# Mutational analysis of a minibinder against a Streptacidiphilus OB-fold protein

The binder covers a patch of β-strands, with the adjoining loops and the edge of a helix, on an OB-fold nucleic acid binding domain-containing protein from Streptacidiphilus. This surface mixes aromatic rings, positively charged side chains and exposed backbone groups. All structures and binding effects described here come from computation rather than experiment.

Target sequence, which may be one domain of the protein: MSGDLATETVADLVASGRIAGEAQISGTVTSIDARRNKAENEWAIVALDDGTGVIEVLAFPKNWTAIKPHLQVGKVATLTGRLNHNSRTGRLELYATGLVPTAP

Starting design, a helical minibinder of 68 residues: MFSSIEARRNERILRILVALERRGAITSSRLMDLYDEMARAVARRHGRNSPAVREFQDAFVDLMNEGD

A model of the two together, with the target as the first chain:
């Protein structure tokens, strides 16, 4: 039996009070804030809007390299990762570990 | 308000883990599992909205983005 994750909504995740663990979120990519680290490797903060809320997705360099070719602002993406409750902002984030391919 | 000894130890551990992931010695998934375990421990000890958790999370993000 595979480790397939059920897609959860941003609203349900927030209401759950979870601050860690795996999650899968599907939504429209509303922005991609691409940046470079000191070693010139690209990473990004991606905003995902699933109609119930907006969640920021942090894609660190290795994961961003794998995810970037499949993302486009204005299109739906399904991302998997680890929840992180950002203590500074009080908001839930996703640290991306992968992407679920969408069917054409 | 929170222990500087604990914070330095945690940052040292995170630095080692991030370096291992960069070299391919552990997977990105394994790094995130270990980060989650540490974050849960800090949150359990100090509260999930505490300065200790904020410092821990900031340290991880900074290390992931240093590019060593």
């Amino acid at each position: 039996m595979s480790g397939d994750l059920a897609t959860e909504t941003v609203a349900d995740l927030v209401a759950s009070g979870r601050i860690a663990g795996e999650a899968q979120i599907s939504g429209t990519v509303t922005s991609i804030d691409a940046r470079r680290n000191k070693a010139e490797n690209e990473w990004a903060i991606v905003a995902l809007d699933d109609g119930t809320g907006v969640i920021e997705v942090l894609a660190f360099p290795k994961n961003w390299t794998a995810i970037k070719p499949h993302l486009q602002v204005g299109k739906v993406a399904t991302l998997t990762g680890r929840l992180n409750h950002n203590s500074r902002t009080g908001r839930l984030e996703l640290y991306a570990t992968g992407l679920v391919p969408t069917a054409p | 308000m929170f222990s500087s000894i604990e914070a330095r130890r945690n940052e040292r551990i995170l630095r080692i883990l991030v370096a291992l992931e960069r070299r391919g010695a552990i997977t990105s998934s394994r790094l995130m599992d270990l980060y989650d375990e540490m974050a849960r421990a800090v949150a359990r000890r100090h509260g999930r909205n505490s300065p200790a958790v904020r410092e821990f999370q900031d340290a991880f993000v900074d290390l992931m983005n240093e590019g060593d």

Helix 2 of the binder lies across target R82 and Y95. Helix 3 runs from the target loop at S87 and R88 to target W43 and F60, while helix 1 reaches target K62. Each mutant is made from, and compared with, the working design, meaning the best sequence up to that point.

## S28->T and Q57->F

The mutant combining S28->T in helix 2 with Q57->F in helix 3 is predicted to bind more weakly, and is set aside. Binder S28 only grazes target K62 and N63, whereas Q57 hydrogen-bonds to target N84 and the backbone of H85 and S87. A phenyl ring cannot make those bonds, so Q57->F is the likelier cause, although the mutant cannot be placed reliably on the target.

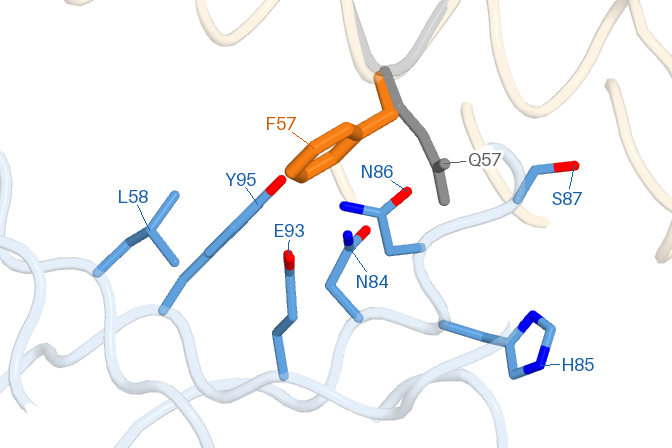
Q57->F, laid onto the earlier design's pose near target N84, H85 and S87, with the old side chain gray, the new one orange and target residues blue. Only one of the repeated predictions is pictured each time, with dashes for its possible hydrogen bonds; a bond that most other predictions lack is treated as absent in the text.

## R48->E

Predicted binding is essentially unchanged by R48->E, which is not kept. From the loop between helices 2 and 3, binder R48 rests against target I19 and makes a backbone hydrogen bond to S87. The mutant's binding geometry is uncertain, so contacts cannot explain why the charge reversal is tolerated.

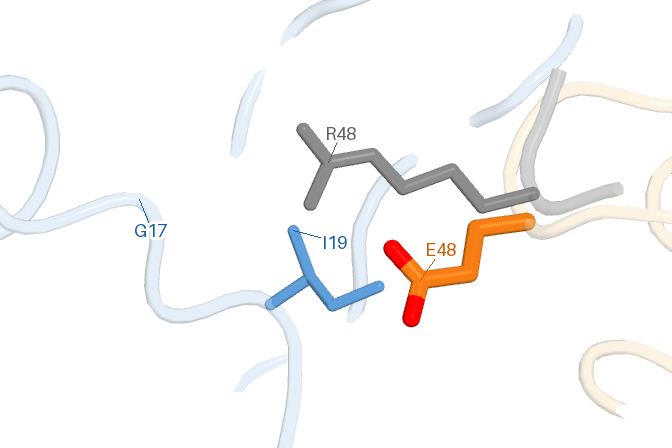
R48->E beside target G17 and I19.

## E21->L and E66->K

Predicted affinity is lower with E21->L and E66->K, and the starting sequence stays in place. Binder E21, in helix 1, has a backbone hydrogen bond to target K62, while loop residue E66 only brushes target N37. No dependable model of the mutant complex emerges. Both mutations make the binder more positive, which may suit this basic surface poorly.

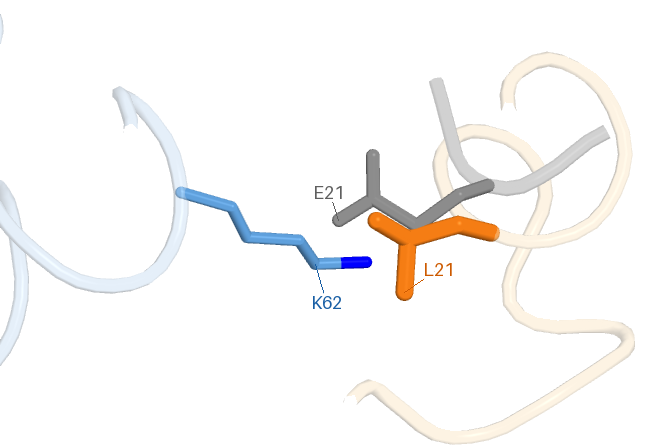
E21->L beside target K62.

## G24->Q

G24->Q is expected neither to help nor to hurt binding, and is not adopted. The binder's loop glycine has marginal contact with target K62, and the larger glutamine finds no lasting partner.

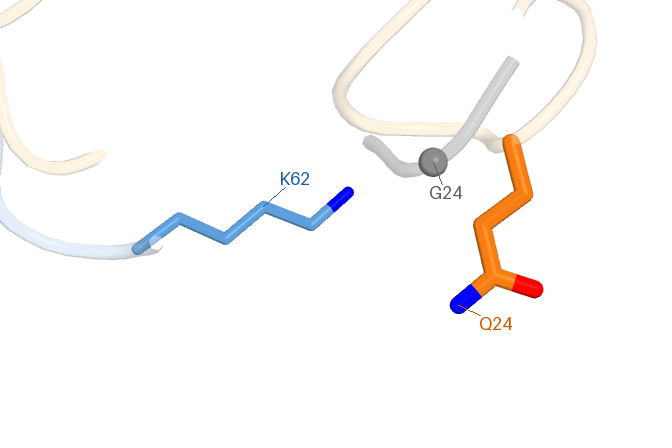
G24->Q near target K62.

## D36->E

D36->E, in helix 2, is predicted to boost binding greatly, and the mutant becomes the working design. The aspartate merely lies against target R82. Longer by one methylene group, glutamate forms a salt bridge with that arginine, hydrogen-bonds to the backbone of target G21 and touches A20. Binder S29 also gains a backbone hydrogen bond to target R82. The extra reach appears to move a poorly satisfied carboxylate to a place where it has polar partners.

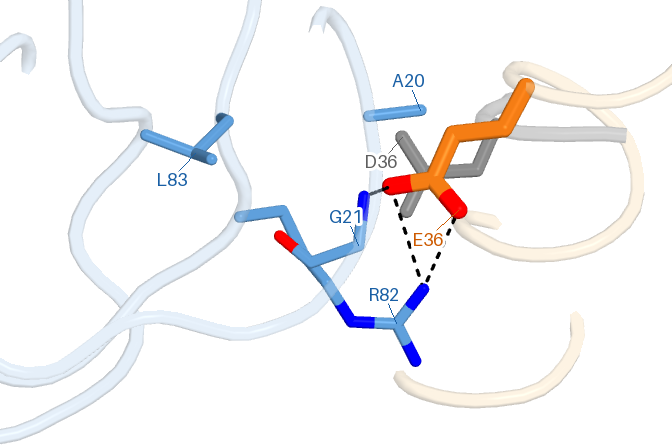
D36->E among target A20, G21, R82 and L83.

## E21->D and R48->H

With E21->D and R48->H, predicted affinity stays about level, and neither is retained. In the working design, binder E21 now forms a salt bridge with target K62, which aspartate preserves. Histidine at binder position 48 gives up contact with target I19 and H85 but keeps the backbone hydrogen bond to S87, suggesting that the arginine's packing contributes little.

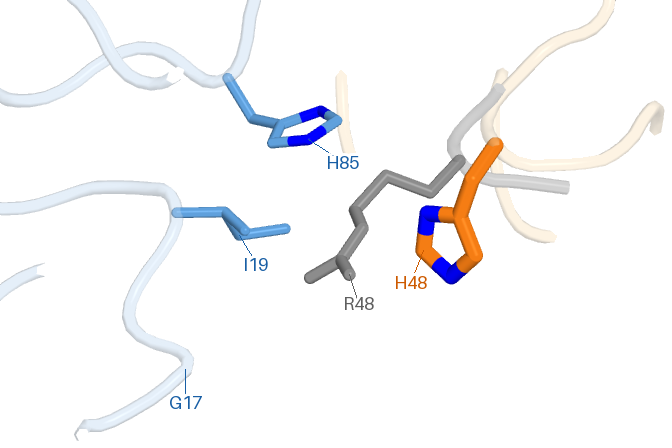
R48->H near target G17, I19 and H85.

## A25->V and R54->Q

Predicted binding is improved by A25->V together with R54->Q, and both enter the working design. Binder position 25, in a loop, has no persistent target contact as alanine or valine. In helix 3, Q54 lies against target S87 and R88 just as R54 does. The contacts therefore leave the gain unexplained, though removing a positive charge beside target R88 may relieve repulsion.

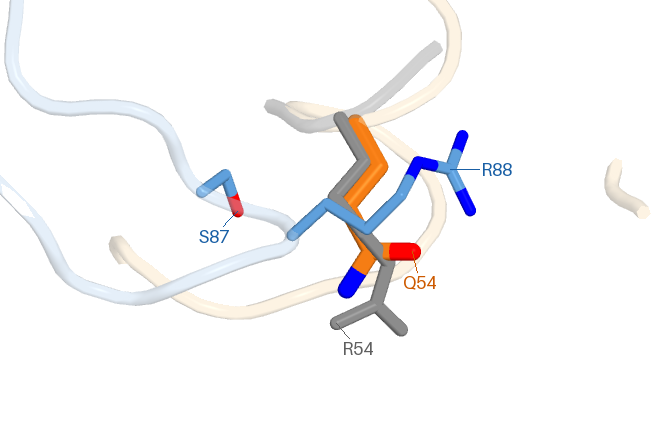
R54->Q next to target S87 and R88.

## S29->N and Q57->N

The pair S29->N and Q57->N is predicted to diminish binding sharply, and is discarded. Binder S29, in helix 2, hydrogen-bonds to target R82, and Q57 to the backbone of target H85 and S87. Asparagine may be too bulky at the first site and too short at the second, but the mutant has no trustworthy pose against which to check either idea.

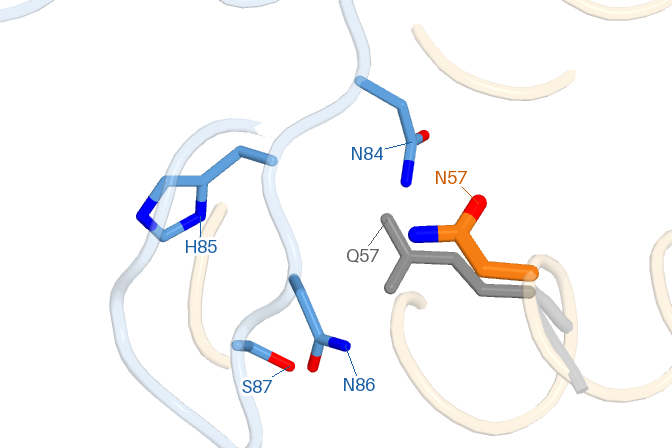
Q57->N alongside target N84, H85, N86 and S87.

## S29->A and M32->F

The mutant carrying S29->A and M32->F is predicted to bind more tightly, and replaces the working design. Alanine loses the serine's hydrogen bonds to target R82. One turn along helix 2, phenylalanine keeps the methionine's contacts with target R82 and Y95 and also reaches T97, restoring a contact seen in the starting design. A flat, rigid ring suits arginine and tyrosine neighbours, so better packing plausibly outweighs the lost bonds, although the two mutations are not separated.

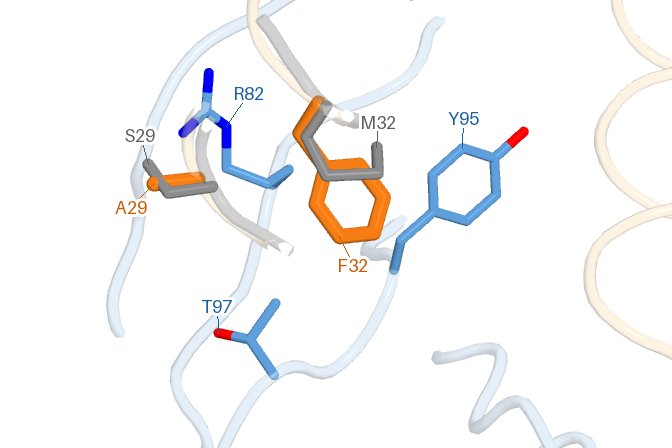
M32->F and S29->A facing target R82, Y95 and T97.

## E55->D and Q57->N

Predicted binding is reduced by E55->D with Q57->N, so the working design stands. Binder position 55, in helix 3, does not engage the target in either form. N57 hydrogen-bonds to target N84 but no longer to the backbone of H85 and S87. Binder R48 loses its hold on those same residues, and V53 parts from target S87. New hydrogen bonds from binder Q54 to target S87 and from binder A29 to target R82 apparently fail to compensate.

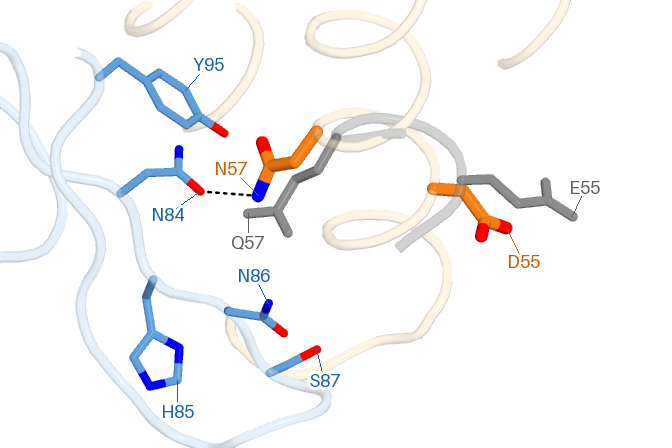
Q57->N and E55->D with target N84, H85, S87 and Y95.

## E21->Y and Q57->N

Predicted affinity is much lower when E21->Y accompanies Q57->N, and both are dropped. Tyrosine trades the salt bridge with target K62 for packing and a backbone hydrogen bond. Binder N57 only skims target N84, H85 and Y95, and the surrounding contacts rearrange as in the preceding mutant. The larger penalty may reflect the loss of a charge pair on top of the glutamine's bonds.

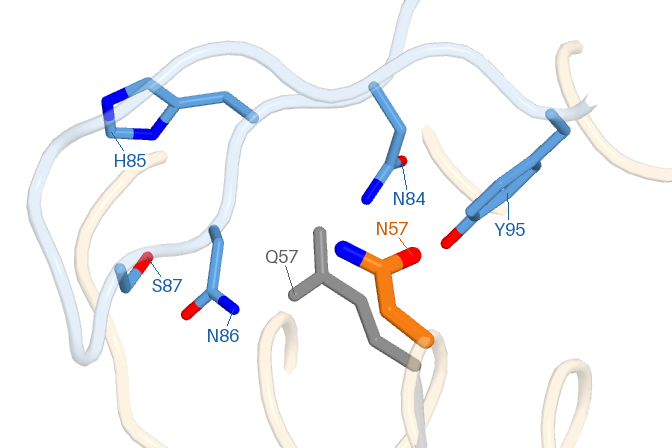
Q57->N near target N84, H85, S87 and Y95.

## E36->G and D58->E

E36->G with D58->E leaves predicted binding roughly unchanged, and the working design keeps E36 and D58. Glycine abandons the contacts with target A20, G21 and R82, while E58, in helix 3, maintains the salt bridge to target R88. Among other shifts, binder S28 gains a hydrogen bond to target N63 and binder F32 meets target F60.

Given the large predicted benefit of D36->E, this tolerance is surprising. The new contacts or E58 may compensate, or much of the earlier gain may come from removing an awkward aspartate.

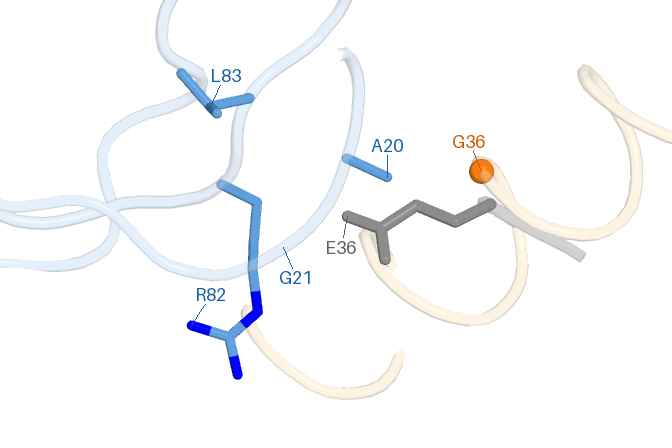
E36->G beside target A20, G21, R82 and L83.

## D62->E

D62->E has no appreciable effect on predicted affinity and is not carried forward. This helix 3 position keeps its charge, and neither side chain makes sustained contact with the target.

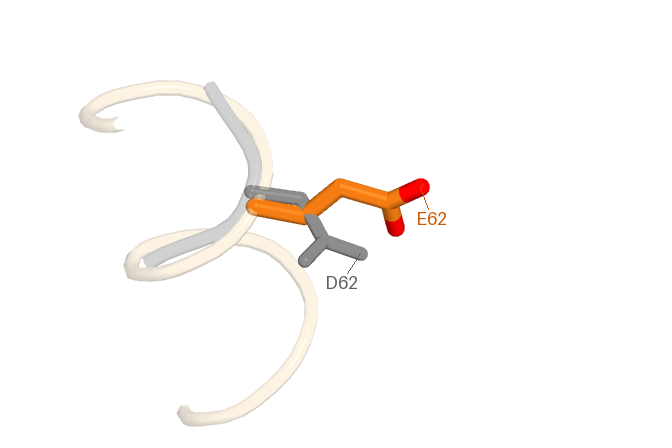
D62->E, with no target residue near enough to be drawn.

## Y35->I and Q57->N

Together, Y35->I and Q57->N are expected to hurt binding severely, and the mutant is rejected. Binder Y35, in helix 2, hydrogen-bonds to target N84 and leans on Y95; isoleucine, with neither ring nor hydroxyl, does neither. N57 again misses the target backbone. Binder E36 also loses its salt bridge to target R82, and binder R48 its contacts with target H85 and S87. Despite new contacts at target K62 and F60, the middle of the interface seems to loosen.

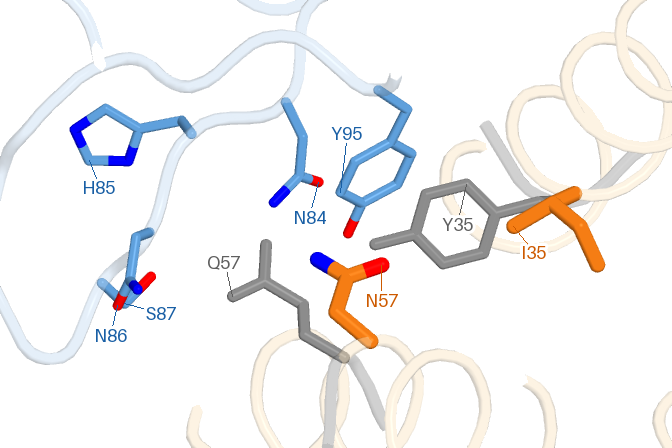
Q57->N and Y35->I opposite target N84, H85, S87 and Y95.

## R48->K and N49->Y

The loop mutant R48->K plus N49->Y is predicted to bind about as well as the working design, and does not displace it. Lysine keeps the contact with target H85 and the backbone hydrogen bond to S87, but loses I19. Tyrosine settles against target H85, which the asparagine scarcely reaches, without evident benefit.

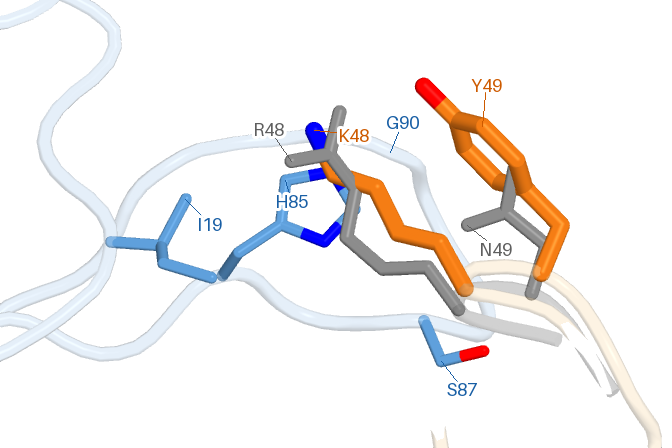
R48->K and N49->Y near target I19, H85 and S87.

## R48->K

On its own, R48->K leaves predicted binding much the same, and arginine is retained. Again the lysine loses only target I19. Comparison with the preceding mutant suggests that N49->Y is itself close to neutral.

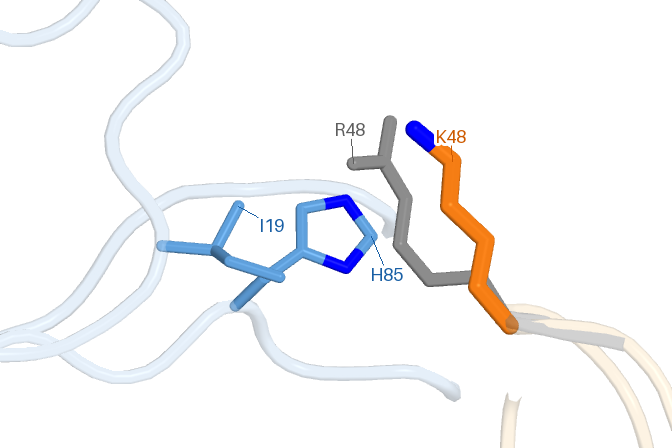
R48->K beside target I19 and H85.

## F32->Q and E36->D

Predicted binding is strongly reduced by F32->Q with E36->D, and neither is kept. Glutamine still meets target R82 and Y95 but loses T97, and places a polar amide at the site of a hydrophobic ring. Aspartate forfeits the salt bridge to target R82 and the hydrogen bond to G21. Because E36->D reverses a highly favorable mutation, the glutamine's share of the loss is unclear.

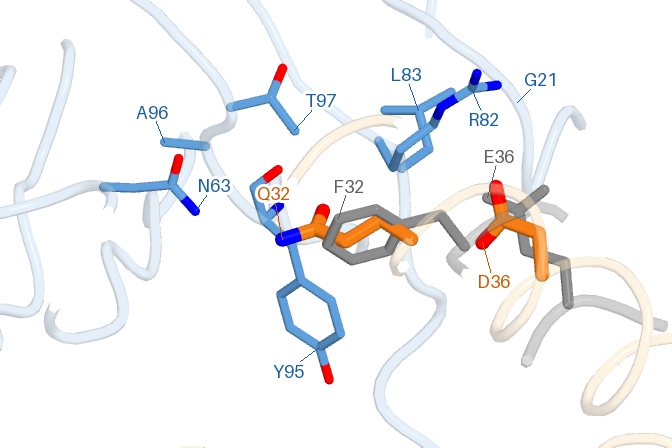
F32->Q and E36->D with target G21, R82, Y95 and T97.

## E21->D and F32->L

The mutant with E21->D and F32->L is predicted to bind far more weakly, leaving the working design as it is. Aspartate keeps the salt bridge to target K62 and adds a backbone hydrogen bond. Leucine touches target R82 and Y95 but not T97, and binder R48 slips from target H85. Since E21->D is tolerated alongside R48->H, F32->L is the probable cause, implying that hydrophobicity alone is not enough here.

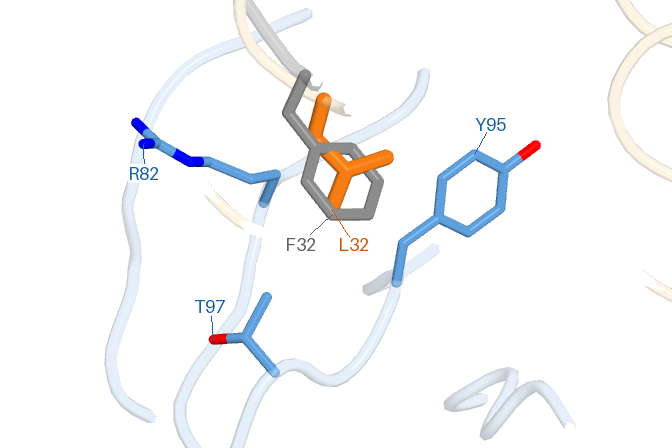
F32->L facing target R82, Y95 and T97.

## The design with A25->V, S29->A, M32->F, D36->E and R54->Q

The best design overall carries these five mutations. Its predicted affinity is far higher than that of the starting design, and its interface is modelled with confidence.

Final sequence: MFSSIEARRNERILRILVALERRGVITSARLFDLYEEMARAVARRHGRNSPAVQEFQDAFVDLMNEGD

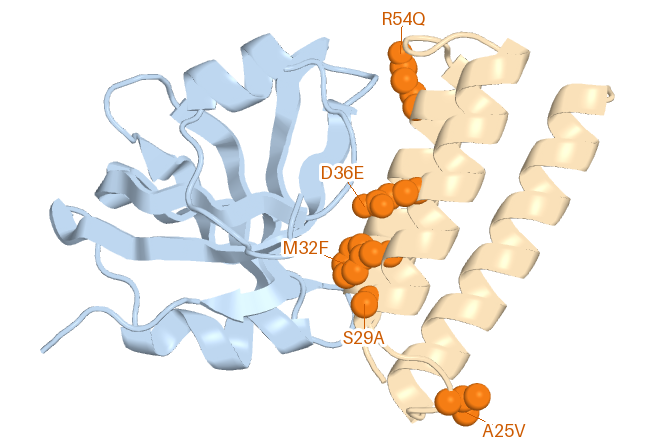
The whole final complex, with the target pale blue, the binder pale orange and the side chains that differ from the start as orange spheres.

## What the predictions favor on this target

On binder helix 2, the predictions favor phenylalanine at position 32, spanning target R82, Y95 and T97, and tyrosine at 35, linking target N84 and Y95. Position 36 does much better with glutamate, which reaches target R82 and G21, than with aspartate, although glycine is tolerated alongside D58->E. On helix 3, they favor glutamine at 57, an amide long enough to bond to the backbone of target H85 and S87. Every mutant that replaces it fares worse. Of these preferences, only glutamate over aspartate at 36 rests on an isolated mutation.

Around this core, acidic binder residues at 21, 33 and 58 pair with target K62, R82 and R88, and a neutral residue at 54 may suit R88 better than arginine does. Binder F60, V61 and M64 form a hydrophobic face against target F60 and its neighbours, though no mutation tests them. Binder positions 24, 48, 49 and 62 appear permissive for the substitutions examined.

The predictions argue against shortening Q57 or making it aromatic, replacing the rings at 32 and 35 with smaller side chains, placing aspartate at 36, and removing the negative charge at 21.